Side-chain swaps in a minibinder against a DUF2487 protein

Our target is a DUF2487 domain-containing protein from Aneurinibacillus: MRWKTEDMEQMIGMEEYVDTLVYPVCVLGTCWDINWVKQQLWLERVCGYVERQLTGRLFLFQPLSVISKKESSVKIACDFIAQNIYGLIDRFPHCLVVTNDSAMSTALMKKQINTYIVSAPPEEKTDSKTFLEKARHESDRLVKHCIALWL

We start from this minibinder: MTEEEKEELKKLAKKNAEAYFRLSNSDEILEEYKNDPERYELRIEAFVASRKSILRRHKKHLTEEQIEEVVKLAKEYLEEMLE

Predicted complex (target, then binder):
């Protein structure tokens, strides 16, 4: 399930089955370049494949971009993410932040929020067959992580 | 286990399989089933783990053995719909 009205309509009468929130969080630098966009696209692609495989249990939330890697920026974003998750915990007893940044993951884990760190994006072009297949392989690892959360 | 309890488990299993199939992309499941057995097995592992966890939370009157039976039957119903 995604953040769309069509998906919310399909969920009517089945809300108890969709109990896992995935919150994509991309920590970007301030240097705007092609790698900046590529990191965001990689995270979105991986999470999109996971959502398609776990439809019927997983709700994919709107991505958050954090523009600075400074400790203060990560702390502010971590507090914001935690407040959003706290406001949703009664609806989604399983919450997972999927991020590209280890400092964000560490900060969230100190707040007892589960995280998953995606691998670095591959060298290939974002629309290439190899890039997409590598995103599917990374998504398989994330699916296994989700299975472990439910055990 | 009574016959009424067995029938309840069958109904619950069928409901779970039908809900999963309707909420999922059936073309992707069918493609995996026919052409990608490793990815299909991962999807089924996720389905099994997911449904056990949901049943433990929402059907607290069921034993672990009954939950295993519901999920086993649900997997069988799902695979019948793919054939």
């Amino acid at each position: 399930m995604r953040w769309k009205t069509e998906d919310m309509e399909q969920m009517i009468g089945m809300e108890e089955y969709v109990d896992t929130l995935v919150y994509p969080v991309c920590v970007l630098g301030t240097c705007w370049d092609i790698n900046w966009v590529k990191q965001q696209l990689w995270l979105e692609r991986v999470c999109g494949y996971v959502e398609r495989q776990l439809t019927g249990r997983l709700f994919l939330f709107q991505p958050l971009s954090v523009i600075s890697k400074k400790e203060s920026s990560v702390k502010i974003a971590c507090d914001f993410i935690a407040q959003n998750i706290y406001g949703l915990i009664d609806r989604f007893p399983h919450c997972l932040v999927v991020t590209n940044d280890s400092a964000m993951s560490t900060a969230l884990m100190k707040k007892q929020i589960n995280t998953y760190i995606v691998s670095a994006p591959p060298e290939e072009k974002t629309d290439s067959k190899t890039f997409l297949e590598k995103a599917r392989h990374e998504s398989d690892r994330l699916v296994k992580h989700c299975i472990a959360l439910w055990l | 286990m009574t016959e009424e309890e067995k029938e309840e488990l069958k109904k619950l299993a069928k409901k779970n399989a039908e809900a999963y199939f309707r909420l999922s992309n059936s073309d992707e499941i069918l493609e995996e089933y026919k052409n990608d057995p490793e990815r299909y097995e991962l999807r089924i592992e996720a389905f099994v783990a997911s449904r056990k966890s949901i049943l433990r939370r929402h059907k607290k009157h069921l034993t672990e053995e009954q939950i295993e039976e519901v999920v086993k039957l649900a997997k069988e119903y799902l695979e019948e719909m793919l054939e």

Every outcome here is judged from predicted structures, so both structures and outcomes are computed rather than measured.

The first trial, R39→L + I54→D, is expected to hurt. Binder R39 forms a salt bridge with target D140, while I54 rests against target Y17 and R57. The variant has no reliable placement on the target. Losing either the charge pair or the hydrophobic contact could be responsible, and the starting sequence remains our working design.

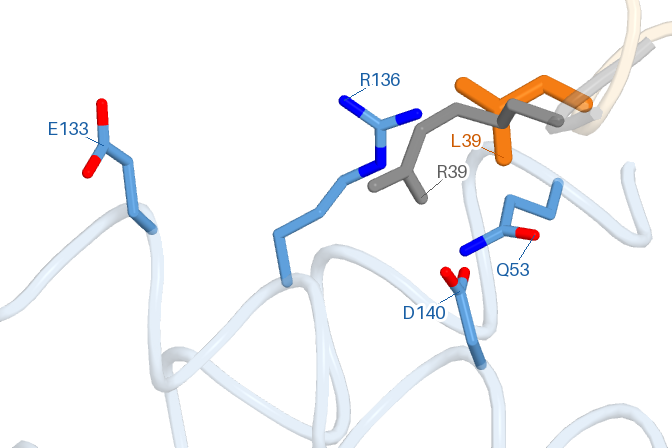
R39→L beside target Q53, E133, R136 and D140, with the old side chain gray, the new one orange and target residues blue. Dashes in these pictures mark polar contacts in a single prediction; some don't hold up in repeat predictions, and the text doesn't count them.

With Y20→K + S53→Q, predicted affinity decreases. Binder Y20 only grazes target Q53 and T55, whereas S53 hydrogen-bonds to target R57 and lies against target W150. Again the bound position becomes uncertain, and we cannot divide the blame.

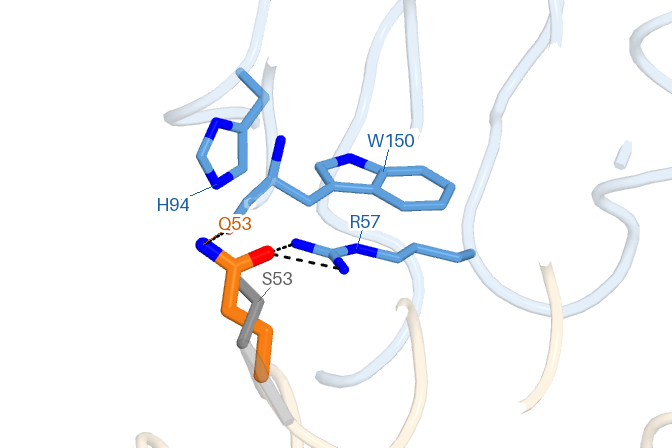
S53→Q with target R57, H94 and W150.

Next comes N16→F, and predicted affinity increases sharply. In the binder's first helix, asparagine hardly reaches target Y17, but phenylalanine packs against both Y17 and M14 of the target. An aromatic ring plausibly suits these largely nonpolar side chains better than a small amide does. The binder also shifts: its A19 and L23 leave target M14, its K15 arrives there, and its Y20 hydrogen-bonds to the backbone of target Q53. This becomes the working design.

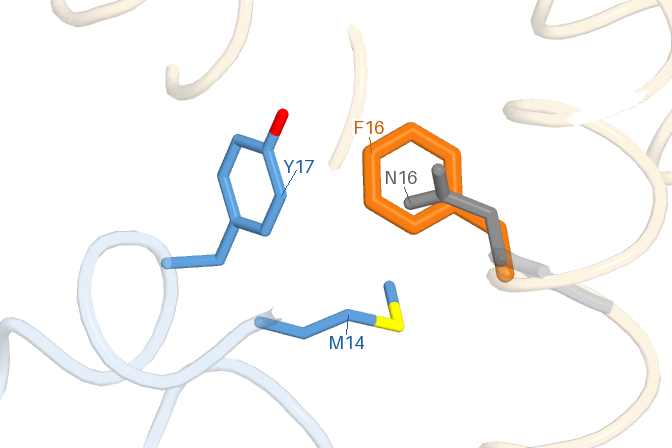
N16→F near target M14 and Y17, with the old binder laid onto the new pose.

Now S53→Q is tried alone, and it is expected to hurt badly. Like serine, the glutamine in the binder's third helix hydrogen-bonds to target R57, and it adds packing against target W150. The contacts do not explain the loss.

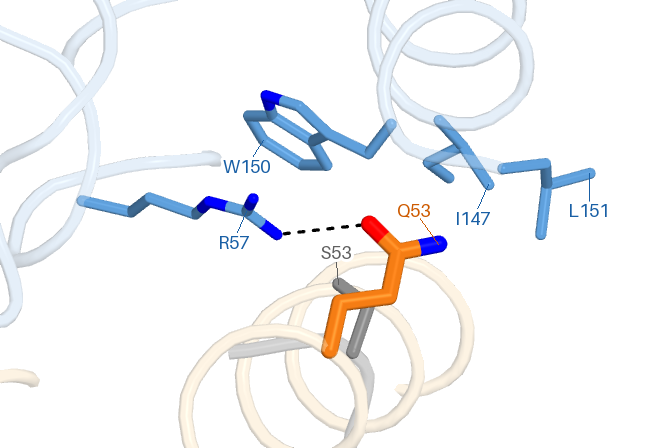
S53→Q among target R57, I147, W150 and L151.

For L12→Q + Y20→I + S24→A, predicted affinity decreases steeply. In the working design, binder L12 touches target Y17, while Y20 and S24 hydrogen-bond to the target backbone at Q53 and R52. The swaps remove both hydroxyl groups and make a hydrophobic contact polar, which together may explain why no convincing complex emerges.

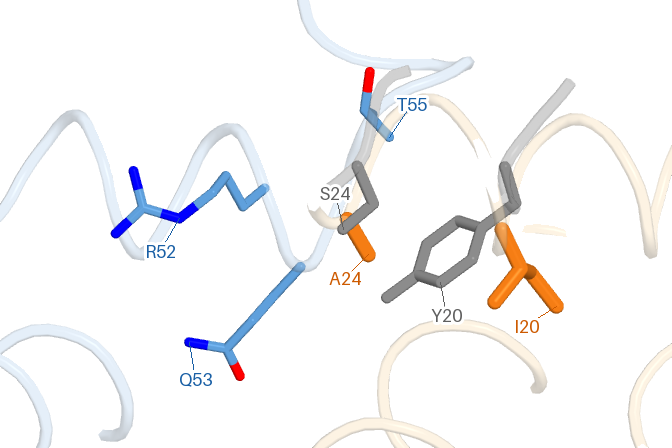
Y20→I + S24→A near target R52, Q53 and T55, with the variant laid onto the earlier pose.

The trial L23→V + E28→D + R39→K is expected to hurt considerably. Each swap keeps the chemical class but shortens the side chain. Valine holds target M11 and T55 but loses D7 and Q10. Aspartate keeps the salt bridge to target R52 but loses the one to R136, along with packing against Y49. Lysine still pairs with target D140 and adds a hydrogen bond to target Q53. Binder F16 also leaves target M14. Reach may matter here as well as chemistry.

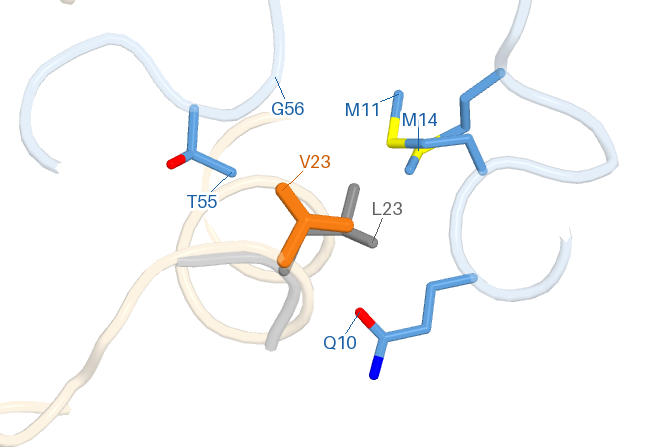
L23→V with target Q10, M11, M14, T55 and G56, the old binder laid onto the new pose.

After K59→R, predicted affinity is essentially unchanged. The lysine, in a binder loop, skims target E16 and Y17, and arginine makes a hydrogen bond to that tyrosine. A new hydrogen bond need not pay, perhaps because water already satisfies both partners. The working design keeps its lysine.

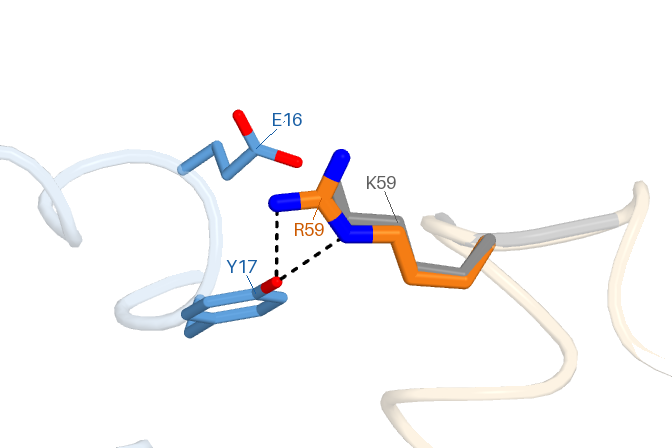
K59→R beside target E16 and Y17.

With K15→E + F16→H, we see a large decrease in predicted affinity. Both original binder residues lie against target M14. Glutamate makes no lasting contact, and histidine retains only target Y17. A smaller, more polar ring probably covers this patch less well, as the earlier asparagine suggests, though the charge reversal could contribute.

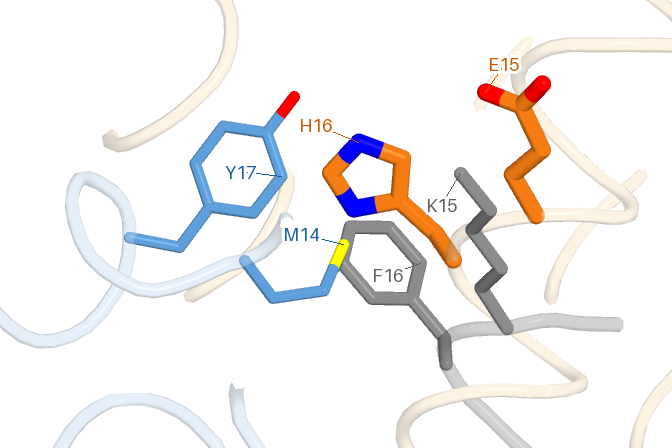
K15→E + F16→H with target M14 and Y17.

Next, S24→Y + S50→D + I54→E is expected to hurt greatly. Before the swaps, binder S24 bonds to the backbone of target R52, S50 sits against target W150, and I54 against target Y17 and R57. Afterwards the binder cannot be placed with confidence. Tyrosine may be too bulky, and the two carboxylates may be costly to bury.

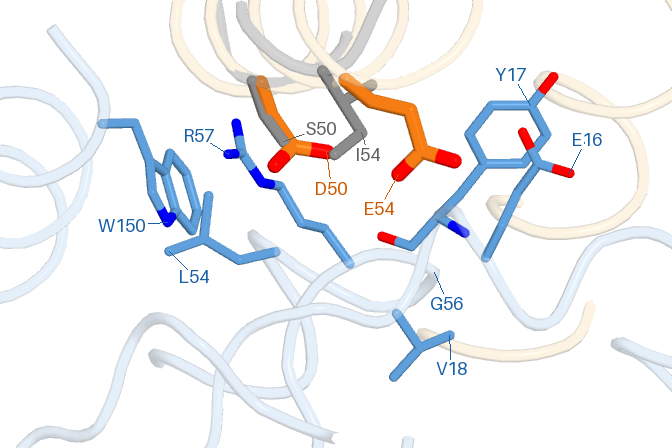
S50→D + I54→E near target Y17, R57 and W150, with the variant laid onto the earlier pose.

The single swap R43→G decreases predicted affinity strongly. Binder R43 only brushes target R52 and Q53, and glycine still brushes the latter, so direct contacts tell us little. Glycine tends to destabilize helices, and it may weaken the binder's third helix, which carries much of the interface.

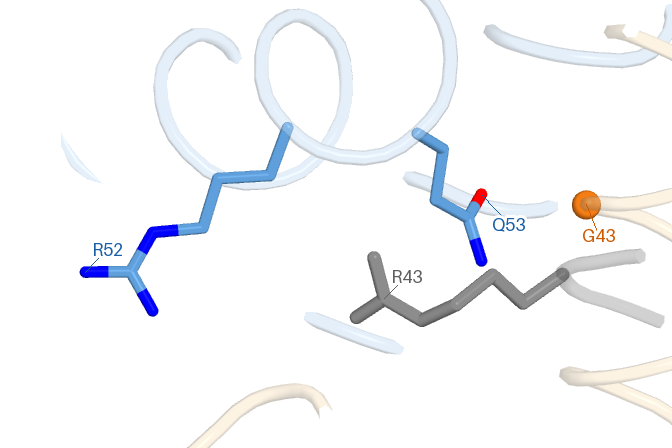
R43→G beside target R52 and Q53.

Then R22→L + L23→R + R57→M is expected to hurt severely. Binder R22 contacts target Q10, and L23 nestles among target D7, Q10, M11 and T55. The binder's own R57 forms a salt bridge with target D19 and a hydrogen bond with target H94. The variant finds no dependable pose, possibly because it loses that charge pair while pushing a charge into a packed site.

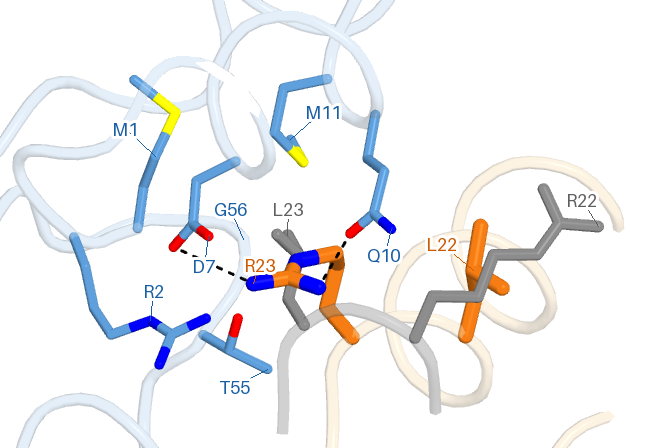
R22→L + L23→R near target D7, Q10, M11 and T55.

Under S50→N + I54→D, predicted affinity decreases a great deal. Binder S50 lies against target W150 and I54 against target Y17 and R57, but the variant's placement is too uncertain to read new contacts. An acid at binder position 54 is a recurring suspect, although it has always come with other swaps.

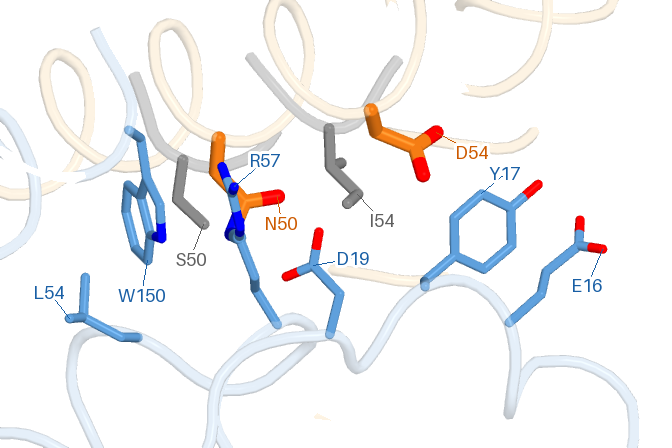
S50→N + I54→D near target Y17, D19, R57 and W150.

The combination R51→D + K59→R + V71→A is expected to help greatly. Binder R51 hydrogen-bonds to the backbone of target T55, whereas D51 forms a salt bridge with target R57. Neither R59 nor A71 of the binder holds a steady contact. The pose shifts, bringing binder A19 onto target Y17 and Y20 onto target G56 and R57, while binder F16 leaves target M14. Replacing a positive charge with a negative one near a target arginine is the likeliest explanation, but the trial does not isolate it. All three swaps enter the working design.

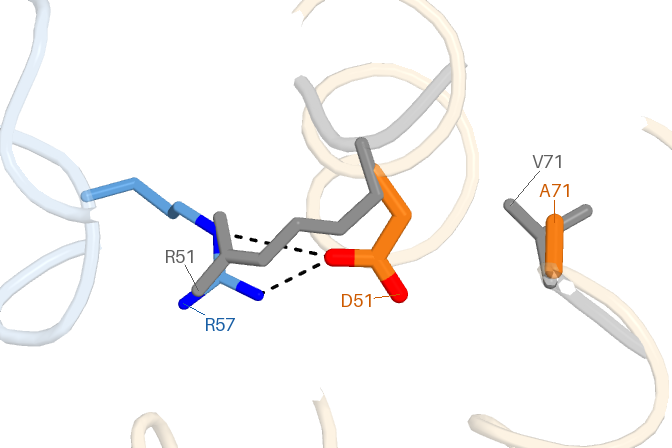
R51→D + V71→A with target R57, the old binder laid onto the new pose.

For R43→G + F47→M + S50→N, predicted affinity decreases. Binder R43 now hydrogen-bonds to the backbone of target Q53, and glycine gives that up. Methionine scarcely reaches target R57, against which binder F47 packs. Asparagine adds a hydrogen bond to target D19, apparently too little to compensate.

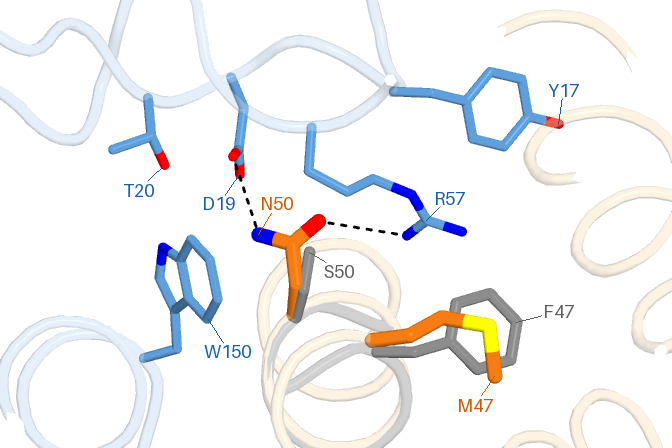
F47→M + S50→N among target Y17, D19, T20, R57 and W150.

On its own, Y20→L is expected to make little difference. Leucine loses the backbone hydrogen bond to target Q53 and the contact with G56, but still lies against target R57. Meanwhile binder F47 and A49 gain target L54 and L151, respectively, perhaps balancing the loss. The working design stays as it is.

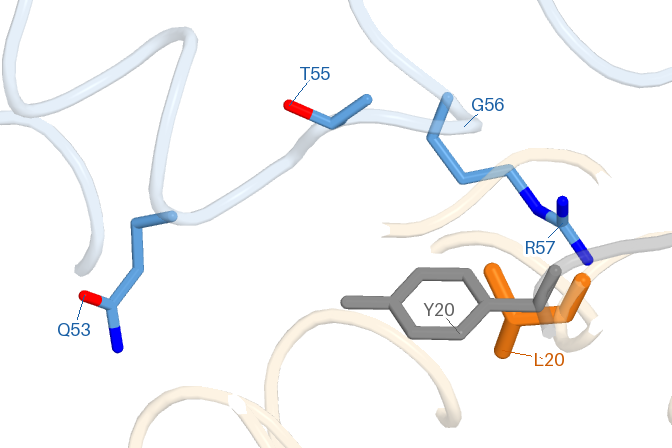
Y20→L with target Q53, T55, G56 and R57.

The trial K15→Y + R43→G + I54→D is expected to hurt. Binder position 15 only grazes target Y17 either way, and glycine again loses the bond to target Q53. Binder D54 gains a salt bridge with target R57, but abandons target Y17 and sits close to the negative charge of target D19. That repulsion may be part of why acids seem unwelcome here.

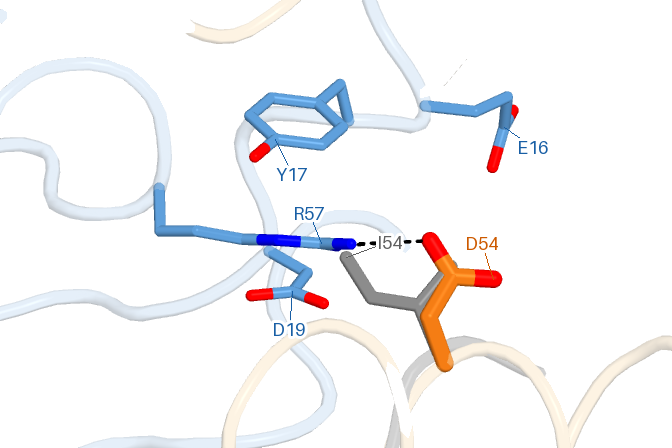
I54→D among target E16, Y17, D19 and R57.

With Y20→Q + H58→N, predicted affinity increases. Binder Q20 trades tyrosine's packing and its bond to target Q53 for hydrogen bonds to target R57 and the backbone of target T55. Binder N58 hydrogen-bonds to target E16, where histidine has no stable contact. Amides can both donate and accept hydrogen bonds, which may suit these polar sites, though either swap could carry the gain. Both are kept.

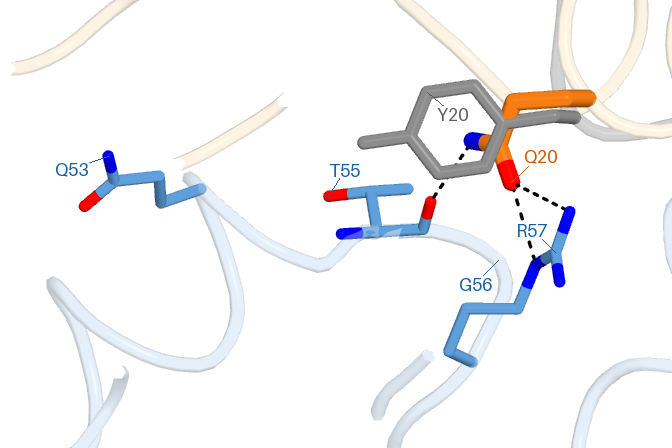
Y20→Q with target Q53, T55, G56 and R57.

That gives us the best design overall, N16→F + Y20→Q + R51→D + H58→N + K59→R + V71→A, with a confidently modelled interface and far higher predicted affinity than the start.

Here is its sequence: MTEEEKEELKKLAKKFAEAQFRLSNSDEILEEYKNDPERYELRIEAFVASDKSILRRNRKHLTEEQIEEVAKLAKEYLEEMLE

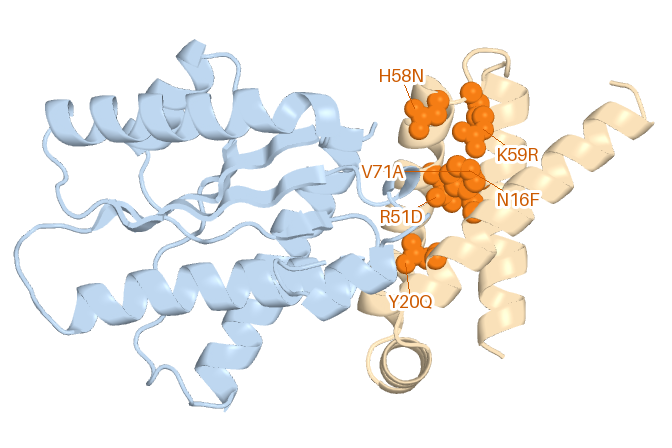
The whole final complex, with the target pale blue, the binder pale orange and side chains that differ from the start as orange spheres.

So what does this target want? The predictions favor a nonpolar aromatic ring at binder position 16, against target Y17, the clearest gain from a single swap. Around target R57, they favor a binder offering an acid at 51, hydrogen bonds from Q20 and S50, and packing from F47, although that evidence comes from combined swaps. The favored design also keeps a small serine at 53 beside target W150, hydrophobic I54 against target Y17, and L23 against target M14. Binder E28, R39, R57 and R59 pair with target R52, D140, D19 and E16, respectively, and binder N58 adds a hydrogen bond to that glutamate.

The predictions argue most directly against glycine at binder position 43 and glutamine at 53. With less certainty about the individual swaps, they also disfavor an acid at 54, a polar ring at 16, and shortening the side chains at 23, 28 and 39 together.